Engineer: What surface does the binder cover? The target is the LexA repressor DNA-binding domain-containing protein from Streptomyces sp. L-9-10, possibly just one domain of it, and the binder is an antibody Fv.

Target: MPRGLSDEYLAFLSAVYVRVVEVGQRAPIQDLEQVTGTKQATLKGHLRAARQRGFLTKVEGKAGGQLTDKAHNILKRIQPGGTTAEDAR

Starting design: VH: EVKLVESGGGLVKPGGSLKLSCAASGFTLSNYLTSWVRQTPEKRLEWVVSIFFEVMFGYLDSVKGRFTVSRDNARNILYLQMTSLRSEDTAMYFCARQNGNYWEGYFRMDVWGAGTSVTVSS VL: DVLMTQTPLSLPVSLGDQASISCRSSQTNKVLRALLVNDWFLQKPGQSPKLLIYKESNRASGVPDRFSGSGSGTDFTLKISRVEAEDLGVYYCFQHLFVRFTFGGGTKLEIK

The predicted pose of the binder on its target:
């Protein structure tokens, strides 16, 4: 039953999450809820899927992670012929 | 030349429906974050919804459940399906292309259409 | 919800004057305030909005250097060093946090 989350969504959500964790000190899922308008329980499931599908690395026992090369490659394709964003690490 | 052209506006009674179109030329619509933004008669600008790939981001709270964004990639057209229209939905509706660095989370509305007018009146 | 408050709502000027427009975000979350990005738009009479300043202080293509933007966190300012007739219209500040976007109420720049 395909009702899956797209690769593009998970890669993008992971990028937002990494940025929020990088700046924040205590409640990154609450911060992510304010940015996305998506309920925290749903976001936790989406982030789990992002890790399982190889977009976001895991940090044992705590919040966070880094974008993978898989996620970066998807995000770079988003603007392939237009005003290209600079390569982010 | 990069261009956005909106159409499909008009006069409609409360409770009615309209489908707006935004035709893009000079770029591939599905490669960009694209938004519908409306301007009320009082000149307030309100962000309505954004879409990228088939992912929709946010709806203005007052339009949730009534408005749906979609896209025809073959024709390079963005749509806004509006239902259960109310007088407060009266506005000029613009589509805008957003460009930026997604991993930094910055997206500027660098190209706007001229807009299409929607009037909801008895 | 988060609001962008612009002041003043109307700014009458003489040509050649300096003009200054302020914008404040009501965002209280310290993490989200650090991530706010401010842009400015100008809407001339009969036209659609056009990007003027992006990422607080960068002028969009074709924007004269008499326009400058500044600010960070929740407080942002647009300045015009010498107002010209082509600068008249409504100025909107704009806040974004990734994919959530909010416009200010607008400031009408007009001749005294």
């Amino acid at each position: 039953m395909p009702r899956g989350l797209s690769d593009e969504y998970l890669a993008f959500l992971s990028a937002v999450y990494v940025r929020v964790v990088e700046v924040g000190q205590r409640a990154p899922i609450q911060d992510l809820e304010q940015v996305t308008g998506t309920k925290q329980a749903t976001l936790k499931g989406h982030l789990r899927a992002a890790r399982q599908r190889g977009f976001l690395t895991k940090v044992e026992g705590k919040a966070g992670g880094q974008l993978t090369d898989k996620a970066h490659n998807i995000l770079k394709r988003i603007q392939p012929g237009g005003t290209t964003a600079e390569d982010a690490r | 030349e990069v261009k956005l052209v909106e159409s499909g506006g008009g006069l409609v009674k409360p409770g009615g429906s309209l489908k707006l179109s935004c035709a893009a030329s000079g770029f591939t619509l599905s490669n960009y974050l694209t938004s519908w933004v409306r301007q009320t008669p009082e000149k307030r600008l309100e962000w309505v919804v954004s879409i990228f790939f088939e992912v929709m981001f946010g709806y203005l709270d007052s339009v949730k459940g009534r408005f749906t964004v979609s896209r025809d990639n073959a024709r390079n057209i963005l749509y806004l399906q509006m239902t259960s229209l109310r007088s407060e939905d009266t506005a000029m509706y613009f589509c805008a292309r957003q460009n930026g660095n997604y991993w930094e989370g910055y997206f500027r509305m660098d190209v706007w259409g001229a807009g299409t007018s929607v009037t909801v009146s008895s | 919800d988060v609001l962008m408050t612009q002041t003043p709502l109307s700014l009458p000027v003489s040509l050649g004057d300096q003009a200054s427009i302020s914008c404040r975000s009501s965002q209280t979350n310290k993490v989200l305030r650090a991530l706010l990005v401010n842009d400015w738009f100008l809407q001339k009479p009969g036209q659609s909005p056009k990007l003027l300043i992006y990422k607080e202080s960068n002028r969009a293509s074709g924007v004269p250097d008499r326009f400058s933007g500044s600010g960070s966190g929740t407080d942002f300012t647009l300045k015009i060093s010498r107002v010209e007739a082509e600068d008249l219209g409504v100025y909107y500040c704009f806040q974004h946090l990734f994919v959530r976007f909010t416009f200010g109420g607008g400031t009408k720049l007009e001749i005294k």

Analyst: A largely helical face, with nonpolar side chains such as the target's Y9, F12, V16 and V35 beside charged ones such as R19 and D31. Numbering is sequential along each chain; binder residues carry VH or VL, and unlabelled residues are the target's. Every structure and binding outcome here is computed, not measured.

Engineer: Take VH V55E in CDR-H2 with VL F98V in CDR-L3. Is that variant a gain or a loss?

Analyst: Seemingly neither; a predicted wash. VH E55 keeps the valine's contact with Y9 and adds G4, while the smaller VL V98 holds V16 and V35 but no longer reaches R19. The starting design remains the running best.

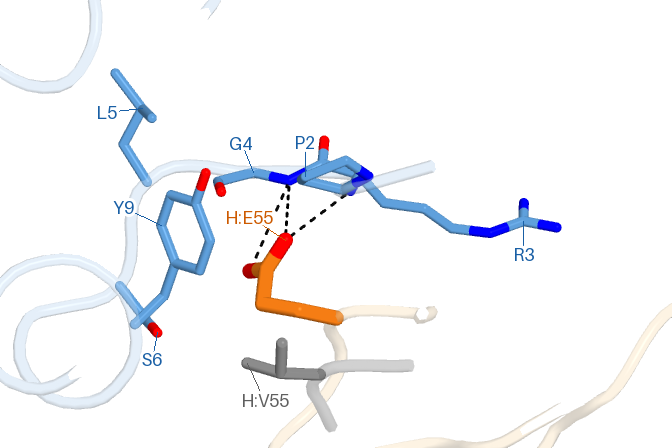
VH V55E near the target's G4 and Y9, with the old side chain gray, the new one orange and target residues blue. Each close-up shows one of several predicted models, with close polar atoms joined by dashes; the text goes by what most predictions agree on, which may be fewer bonds.

Engineer: Do VH V55E and G58S in CDR-H2, with VH G105F in CDR-H3, disrupt the association?

Analyst: No, association is predicted to be promoted, and all three carry forward. Glycine made no steady contact, whereas VH F105 lies against F12, A15, V16 and R19 in a shifted pose. A ring covering that nonpolar helix face is the likeliest explanation, since neither VH E55 nor VH S58 makes steady contact, though it isn't isolated.

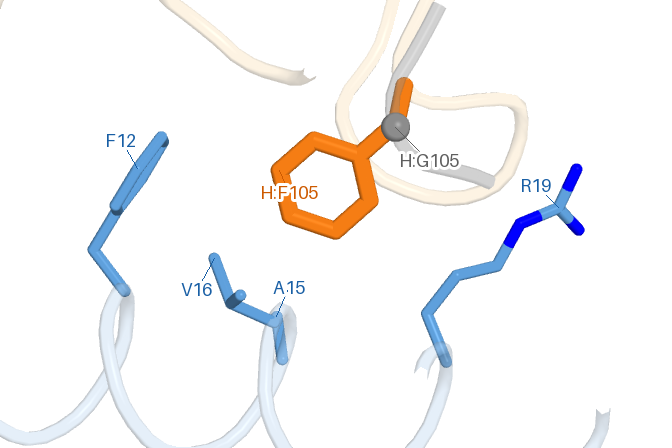
VH G105F beside the target's F12, A15, V16 and R19.

Engineer: Would VH F53Y in CDR-H2, VH G100F in CDR-H3 and VL L32I in CDR-L1 tighten or loosen the grip?

Analyst: Neither, the prediction suggests. As the pose moves, VH Y53 keeps E8 and I78 but leaves I74 and L75, and VL I32 leaves V35. VH F100 trades a backbone hydrogen bond to Q79 for contact with I78, and VH E55 gains hydrogen bonds to S6, perhaps compensating. None is kept.

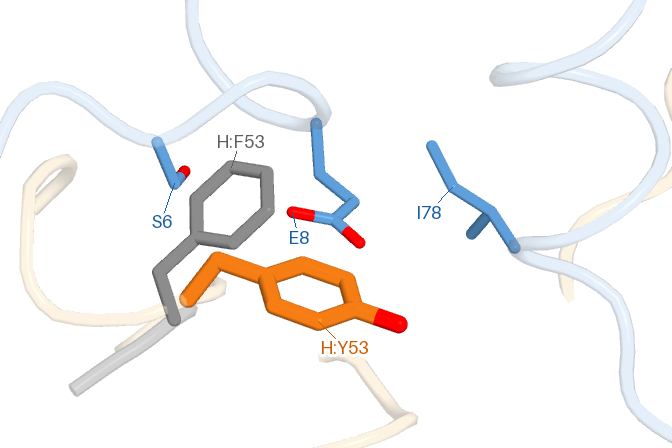
VH F53Y near the target's S6, E8 and I78, with the old binder laid onto the new pose.

Engineer: Gain or loss for VH F53I with VH Y102D in CDR-H3?

Analyst: A large predicted loss. VH F53 lay against E8, I74, L75 and I78; isoleucine retains only E8. VH Y102 covered L67, H72, L75 and K76 and hydrogen-bonded to H72, whereas aspartate merely grazes Q79. Removing both rings probably leaves nonpolar surface uncovered.

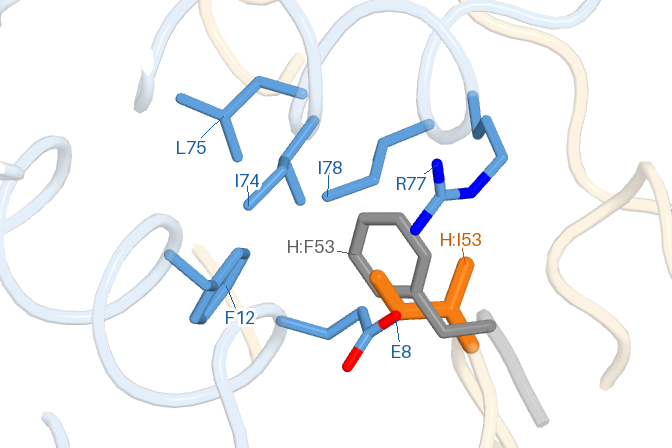
VH F53I near the target's E8, I74, L75 and I78.

Engineer: Do VH N31Y in CDR-H1, VH F107W in CDR-H3 and VL N29D in CDR-L1 disrupt the association?

Analyst: Yes, in the model they do. VH W107 gains F12, but VH Y31 loses the asparagine's backbone hydrogen bond to Q79. VL N29 hydrogen-bonded to D31 and Q34; aspartate instead sets a negative charge beside D31. Either lost interaction could contribute.

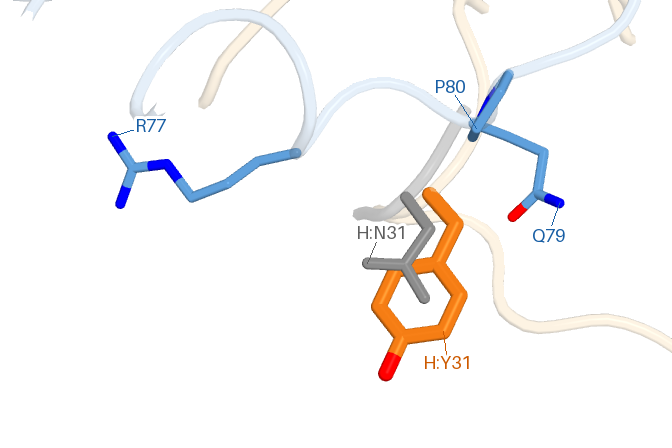
VH N31Y near the target's R77, Q79 and P80.

Engineer: Would VH Y32N in CDR-H1 with VH F53I tighten or loosen the grip?

Analyst: Loosen it greatly, as modelled. VH 32 barely meets the target either way, while VH I53 keeps E8 and I78 but loses I74 and L75, and the pose shifts. Both variants with this isoleucine fall sharply, hinting that a branched side chain replaces the flat ring poorly, although it never appears alone.

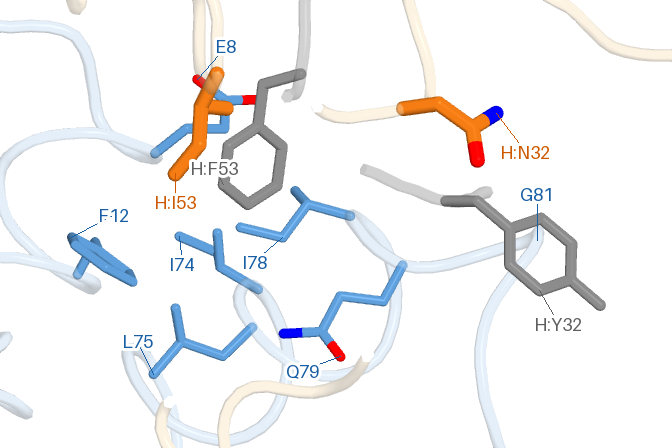
VH F53I and VH Y32N near the target's E8, I78 and G81.

Engineer: Is VH F52W in CDR-H2 with VL L32T a gain or a loss?

Analyst: Seemingly a loss, by prediction. VH W52 still meets F12, but VL T32 only brushes V35, where leucine lay against Q34 and V35. The shorter, more polar side chain may cover that edge poorly, or the larger ring may drive the accompanying pose shift.

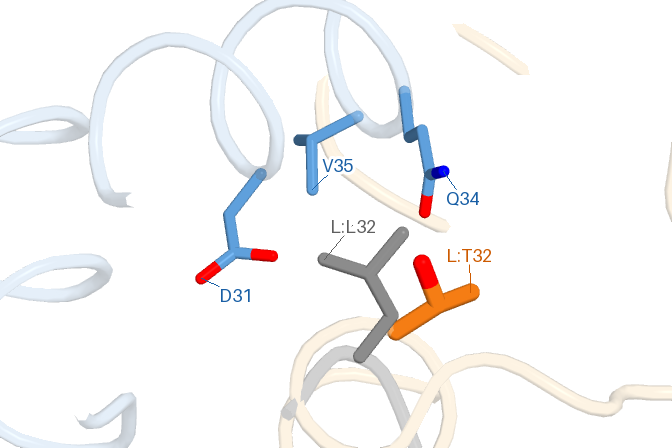
VL L32T beside the target's D31, Q34 and V35.

Engineer: Do VH Y102W and VL N29H disrupt the association?

Analyst: Yes, the predicted disruption is severe. VH W102 reaches A15 and Q79 but gives up K76 and the hydrogen bond to H72. VL H29 still bonds to D31 but loses Q34. The pose shifts too, so the extra bulk may displace well-fitted polar contacts.

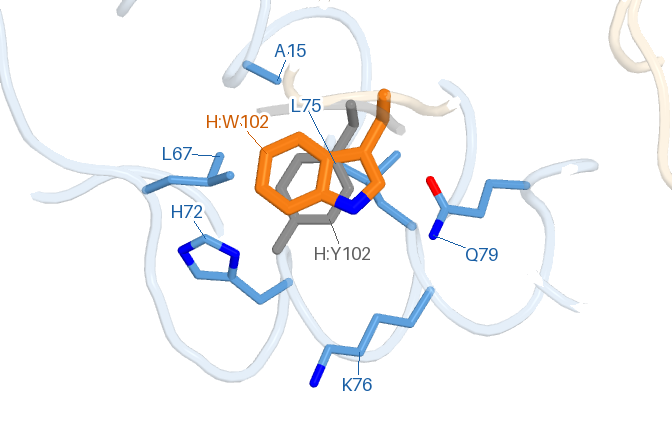
VH Y102W among the target's A15, L67, H72, L75 and Q79.

Engineer: Would VH M56L in CDR-H2 with VL F98V tighten or loosen the grip?

Analyst: Tighten it, the model says, and both join the running best. VH L56 keeps Y9 and F12 while releasing E8; VL V98 keeps V16 and V35 while releasing R19 and V20. In the shifted pose, VH F53 trades I74 and L75 for Y9, and VH E55 hydrogen-bonds to the S6 backbone. Compact nonpolar side chains may let the binder settle better, though VL F98V gave no gain in its earlier pairing.

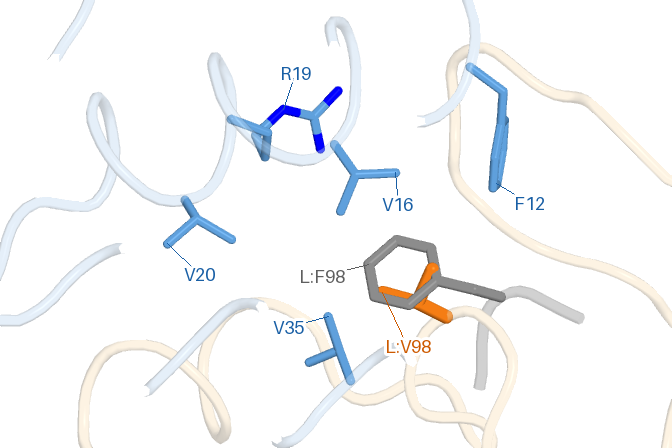
VL F98V near the target's V16, R19, V20 and V35.

Engineer: Gain or loss for VH Y32F, VL V31L in CDR-L1 and VL R100T in CDR-L3?

Analyst: A predicted loss. VH Y32 now rests on P80 and hydrogen-bonds to D87; phenylalanine, lacking the hydroxyl, does neither. VL L31 trades D31 for G24, and VL T100 keeps the arginine's contacts with V35 and T36. The missing hydroxyl is one plausible cause.

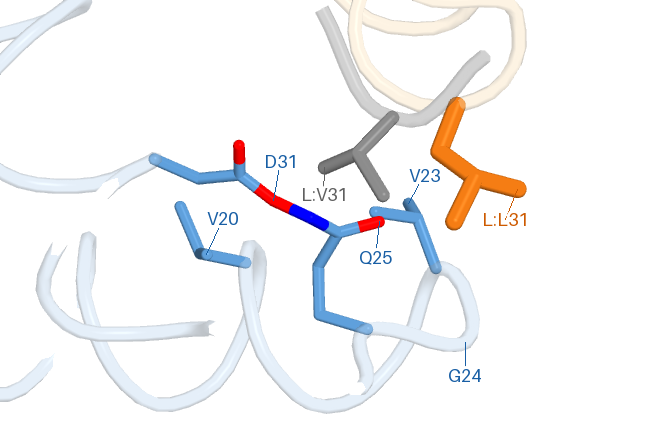
VL V31L near the target's V23, G24, Q25 and D31.

Engineer: Do VH N31S and VL N29D disrupt the association?

Analyst: No, predicted association is about unchanged, and neither is kept. VH 31 hardly touches the target either way. VL D29 again replaces a hydrogen bond to D31 with like charges, so that penalty seems modest, or is offset by a new bond from VH S58 to the T36 backbone.

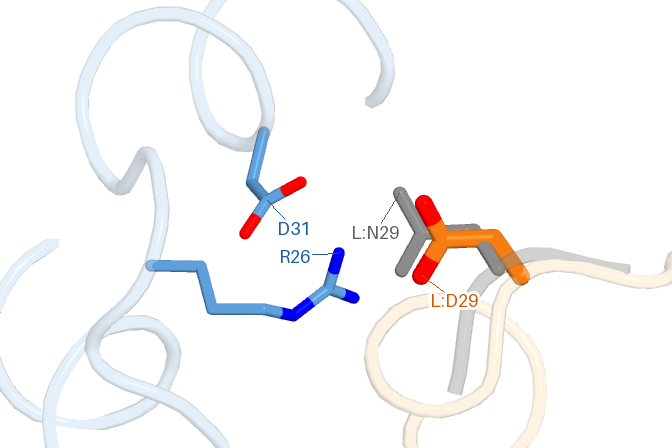
VL N29D near the target's R26 and D31.

Engineer: Would VH Y32V, VH F52I and VH S58Q tighten or loosen the grip?

Analyst: The prediction is a looser grip. Where serine grazed T36, VH Q58 hydrogen-bonds to the backbone of T36 and G37. But VH V32 loses D87 and most of its contact with P80, and VH I52 leaves F12. Those losses apparently outweigh the new bonds.

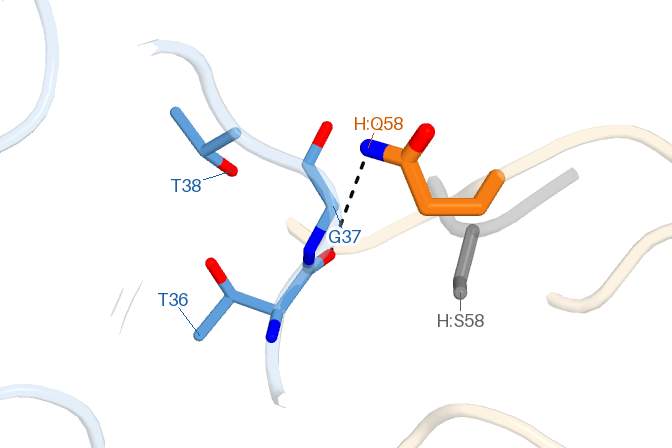
VH S58Q beside the target's T36, G37 and T38.

Engineer: Are VH W103T and VH Y106F, both in CDR-H3, a gain or a loss?

Analyst: Seemingly a gain in the model, so both enter the running best. VH T103 keeps L75 but drops the tryptophan's contacts with H72 and K76. VH F106 rests on T84, where tyrosine made no steady contact, and VH S58 bonds to the T36 backbone. Less bulk may help the loop seat itself, but the contacts don't show which change matters.

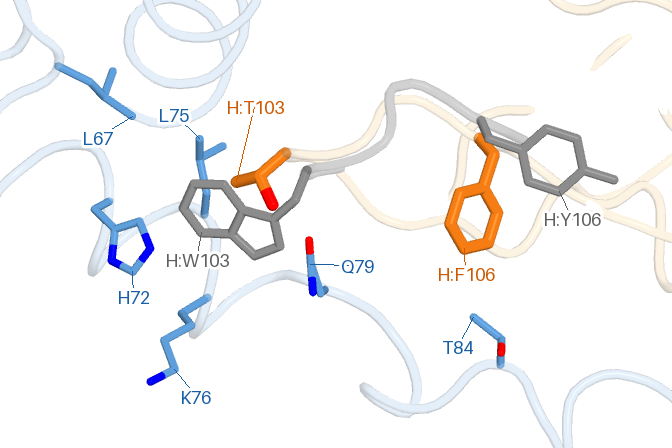
VH W103T and VH Y106F near the target's H72, L75, K76 and T84.

Engineer: Do VH L56F, VH G100S and VL A34V in CDR-L1 disrupt the association?

Analyst: Yes, disruption is predicted. VH L56 bridged Y9, F12 and T36; phenylalanine keeps only Y9, and VH F52 also loses F12. VH S100 still grazes Q79 and P80, and VL V34 still meets V23, so a ring fitting poorly at VH 56 is the likelier cause.

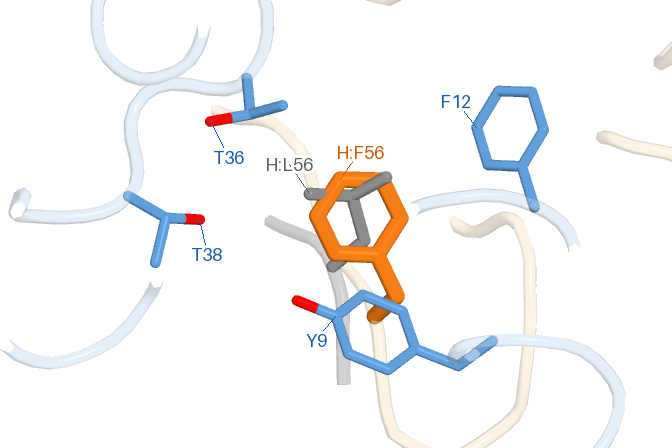
VH L56F near the target's Y9, F12 and T36.

Engineer: Would VH F52I with VH F105G tighten or loosen the grip?

Analyst: Loosen it, as computed. VH I52 again leaves F12, and VH G105 only skims R19 where the ring covered F12, A15, V16 and R19. VH Y102 loses F12 and L75 too. Uncovering F12 from several sides probably explains it.

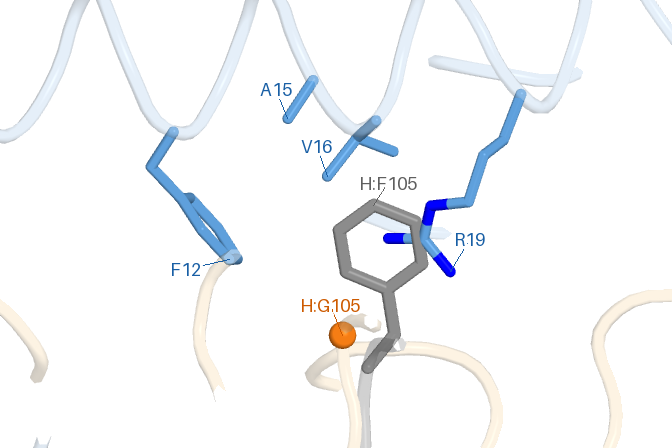
VH F105G beside the target's F12, A15, V16 and R19.

Engineer: Gain or loss for VH N101I and VH F105K in CDR-H3?

Analyst: A modelled loss. VH I101 gives up only a faint contact with Q79. VH K105 abandons F12, A15 and V16 and puts a positive charge beside R19, and the pose shifts. As with glycine, the missing nonpolar cover seems costly, and repulsion may add to it.

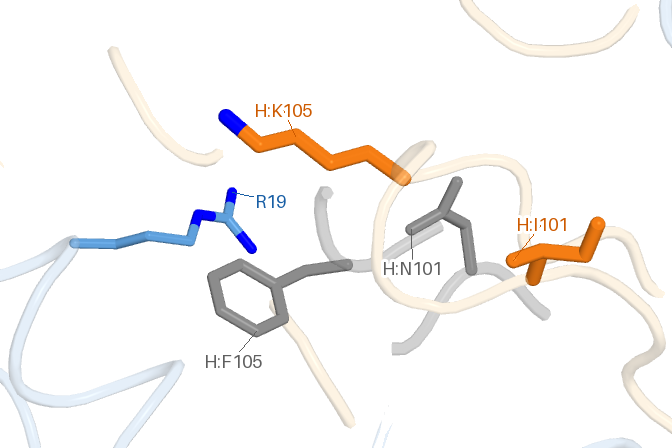
VH F105K and VH N101I with the target's R19, the old binder laid onto the new pose.

Engineer: Do VH F52L and the framework change VL Y54L disrupt the association?

Analyst: No, it is predicted to be about the same, and neither is kept. VH L52 holds F12, unlike isoleucine, so a ring seems unnecessary there. VL L54 loses the tyrosine's packing and backbone hydrogen bond with T84, which appear dispensable in this pairing.

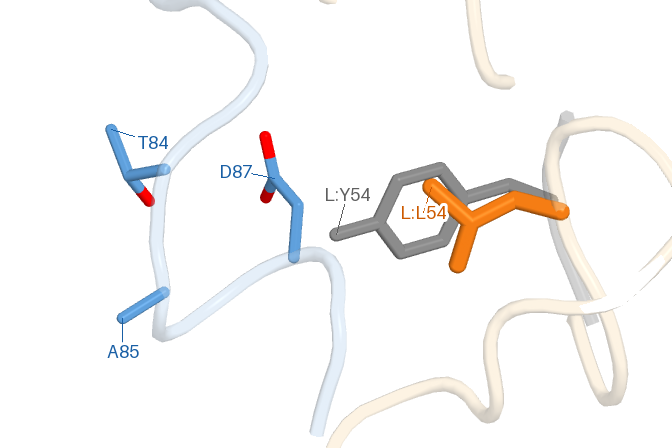
VL Y54L near the target's T84, A85 and D87.

Engineer: Would VH L56M with VH Y102I tighten or loosen the grip?

Analyst: It is expected to loosen. VH M56 keeps Y9 and F12 but trades T36 for M1. VH I102 keeps F12, I78 and the backbone bond to Q79, yet loses L75 and P80. VH F52 also leaves F12, and VH E55 loses its bond to the S6 backbone. Either change could disturb the fit.

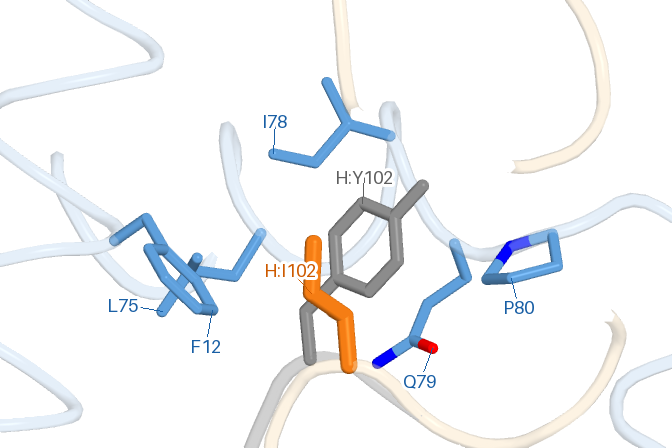
VH Y102I among the target's F12, L75, I78, Q79 and P80.

Engineer: Which design is best overall?

Analyst: The one carrying VH V55E, M56L, G58S, W103T, G105F and Y106F with VL F98V. Its predicted binding is far better than the start's, and its modelled interface is confident.

Final design: VH: EVKLVESGGGLVKPGGSLKLSCAASGFTLSNYLTSWVRQTPEKRLEWVVSIFFEELFSYLDSVKGRFTVSRDNARNILYLQMTSLRSEDTAMYFCARQNGNYTEFFFRMDVWGAGTSVTVSS VL: DVLMTQTPLSLPVSLGDQASISCRSSQTNKVLRALLVNDWFLQKPGQSPKLLIYKESNRASGVPDRFSGSGSGTDFTLKISRVEAEDLGVYYCFQHLVVRFTFGGGTKLEIK

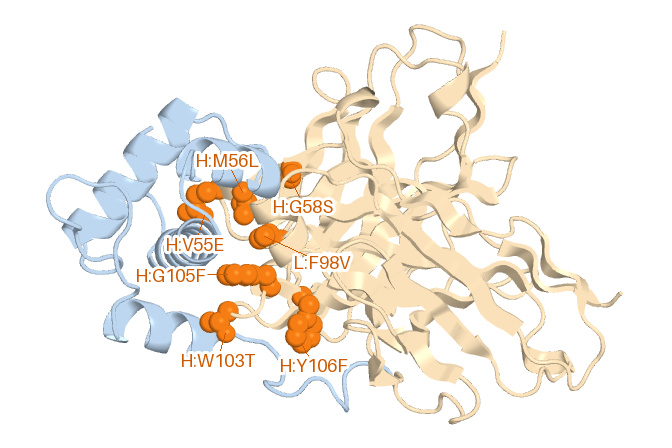
The whole final complex, with the target pale blue, the binder pale orange and side chains that differ from the start as orange spheres.

Engineer: What does this target want from a binder?

Analyst: The predictions favor nonpolar cover centred on F12: phenylalanine at VH 105 across A15, V16 and R19, phenylalanine at VH 53 by Y9 and I78, leucine at VH 56, and phenylalanine or leucine at VH 52. They favor tyrosine at VH 102 along L75 to P80 and at VH 32 on P80, while small side chains suffice at VH 103 and VL 98. Around the rim, VH E55, VH S58 and VL N29 supply hydrogen bonds to S6, T36 and D31.

They lean against isoleucine at VH 52 or 53, glycine or lysine at VH 105, a ring at VH 56, and aspartate, tryptophan or isoleucine at VH 102. Because every variant combines changes, each single-position preference remains an inference.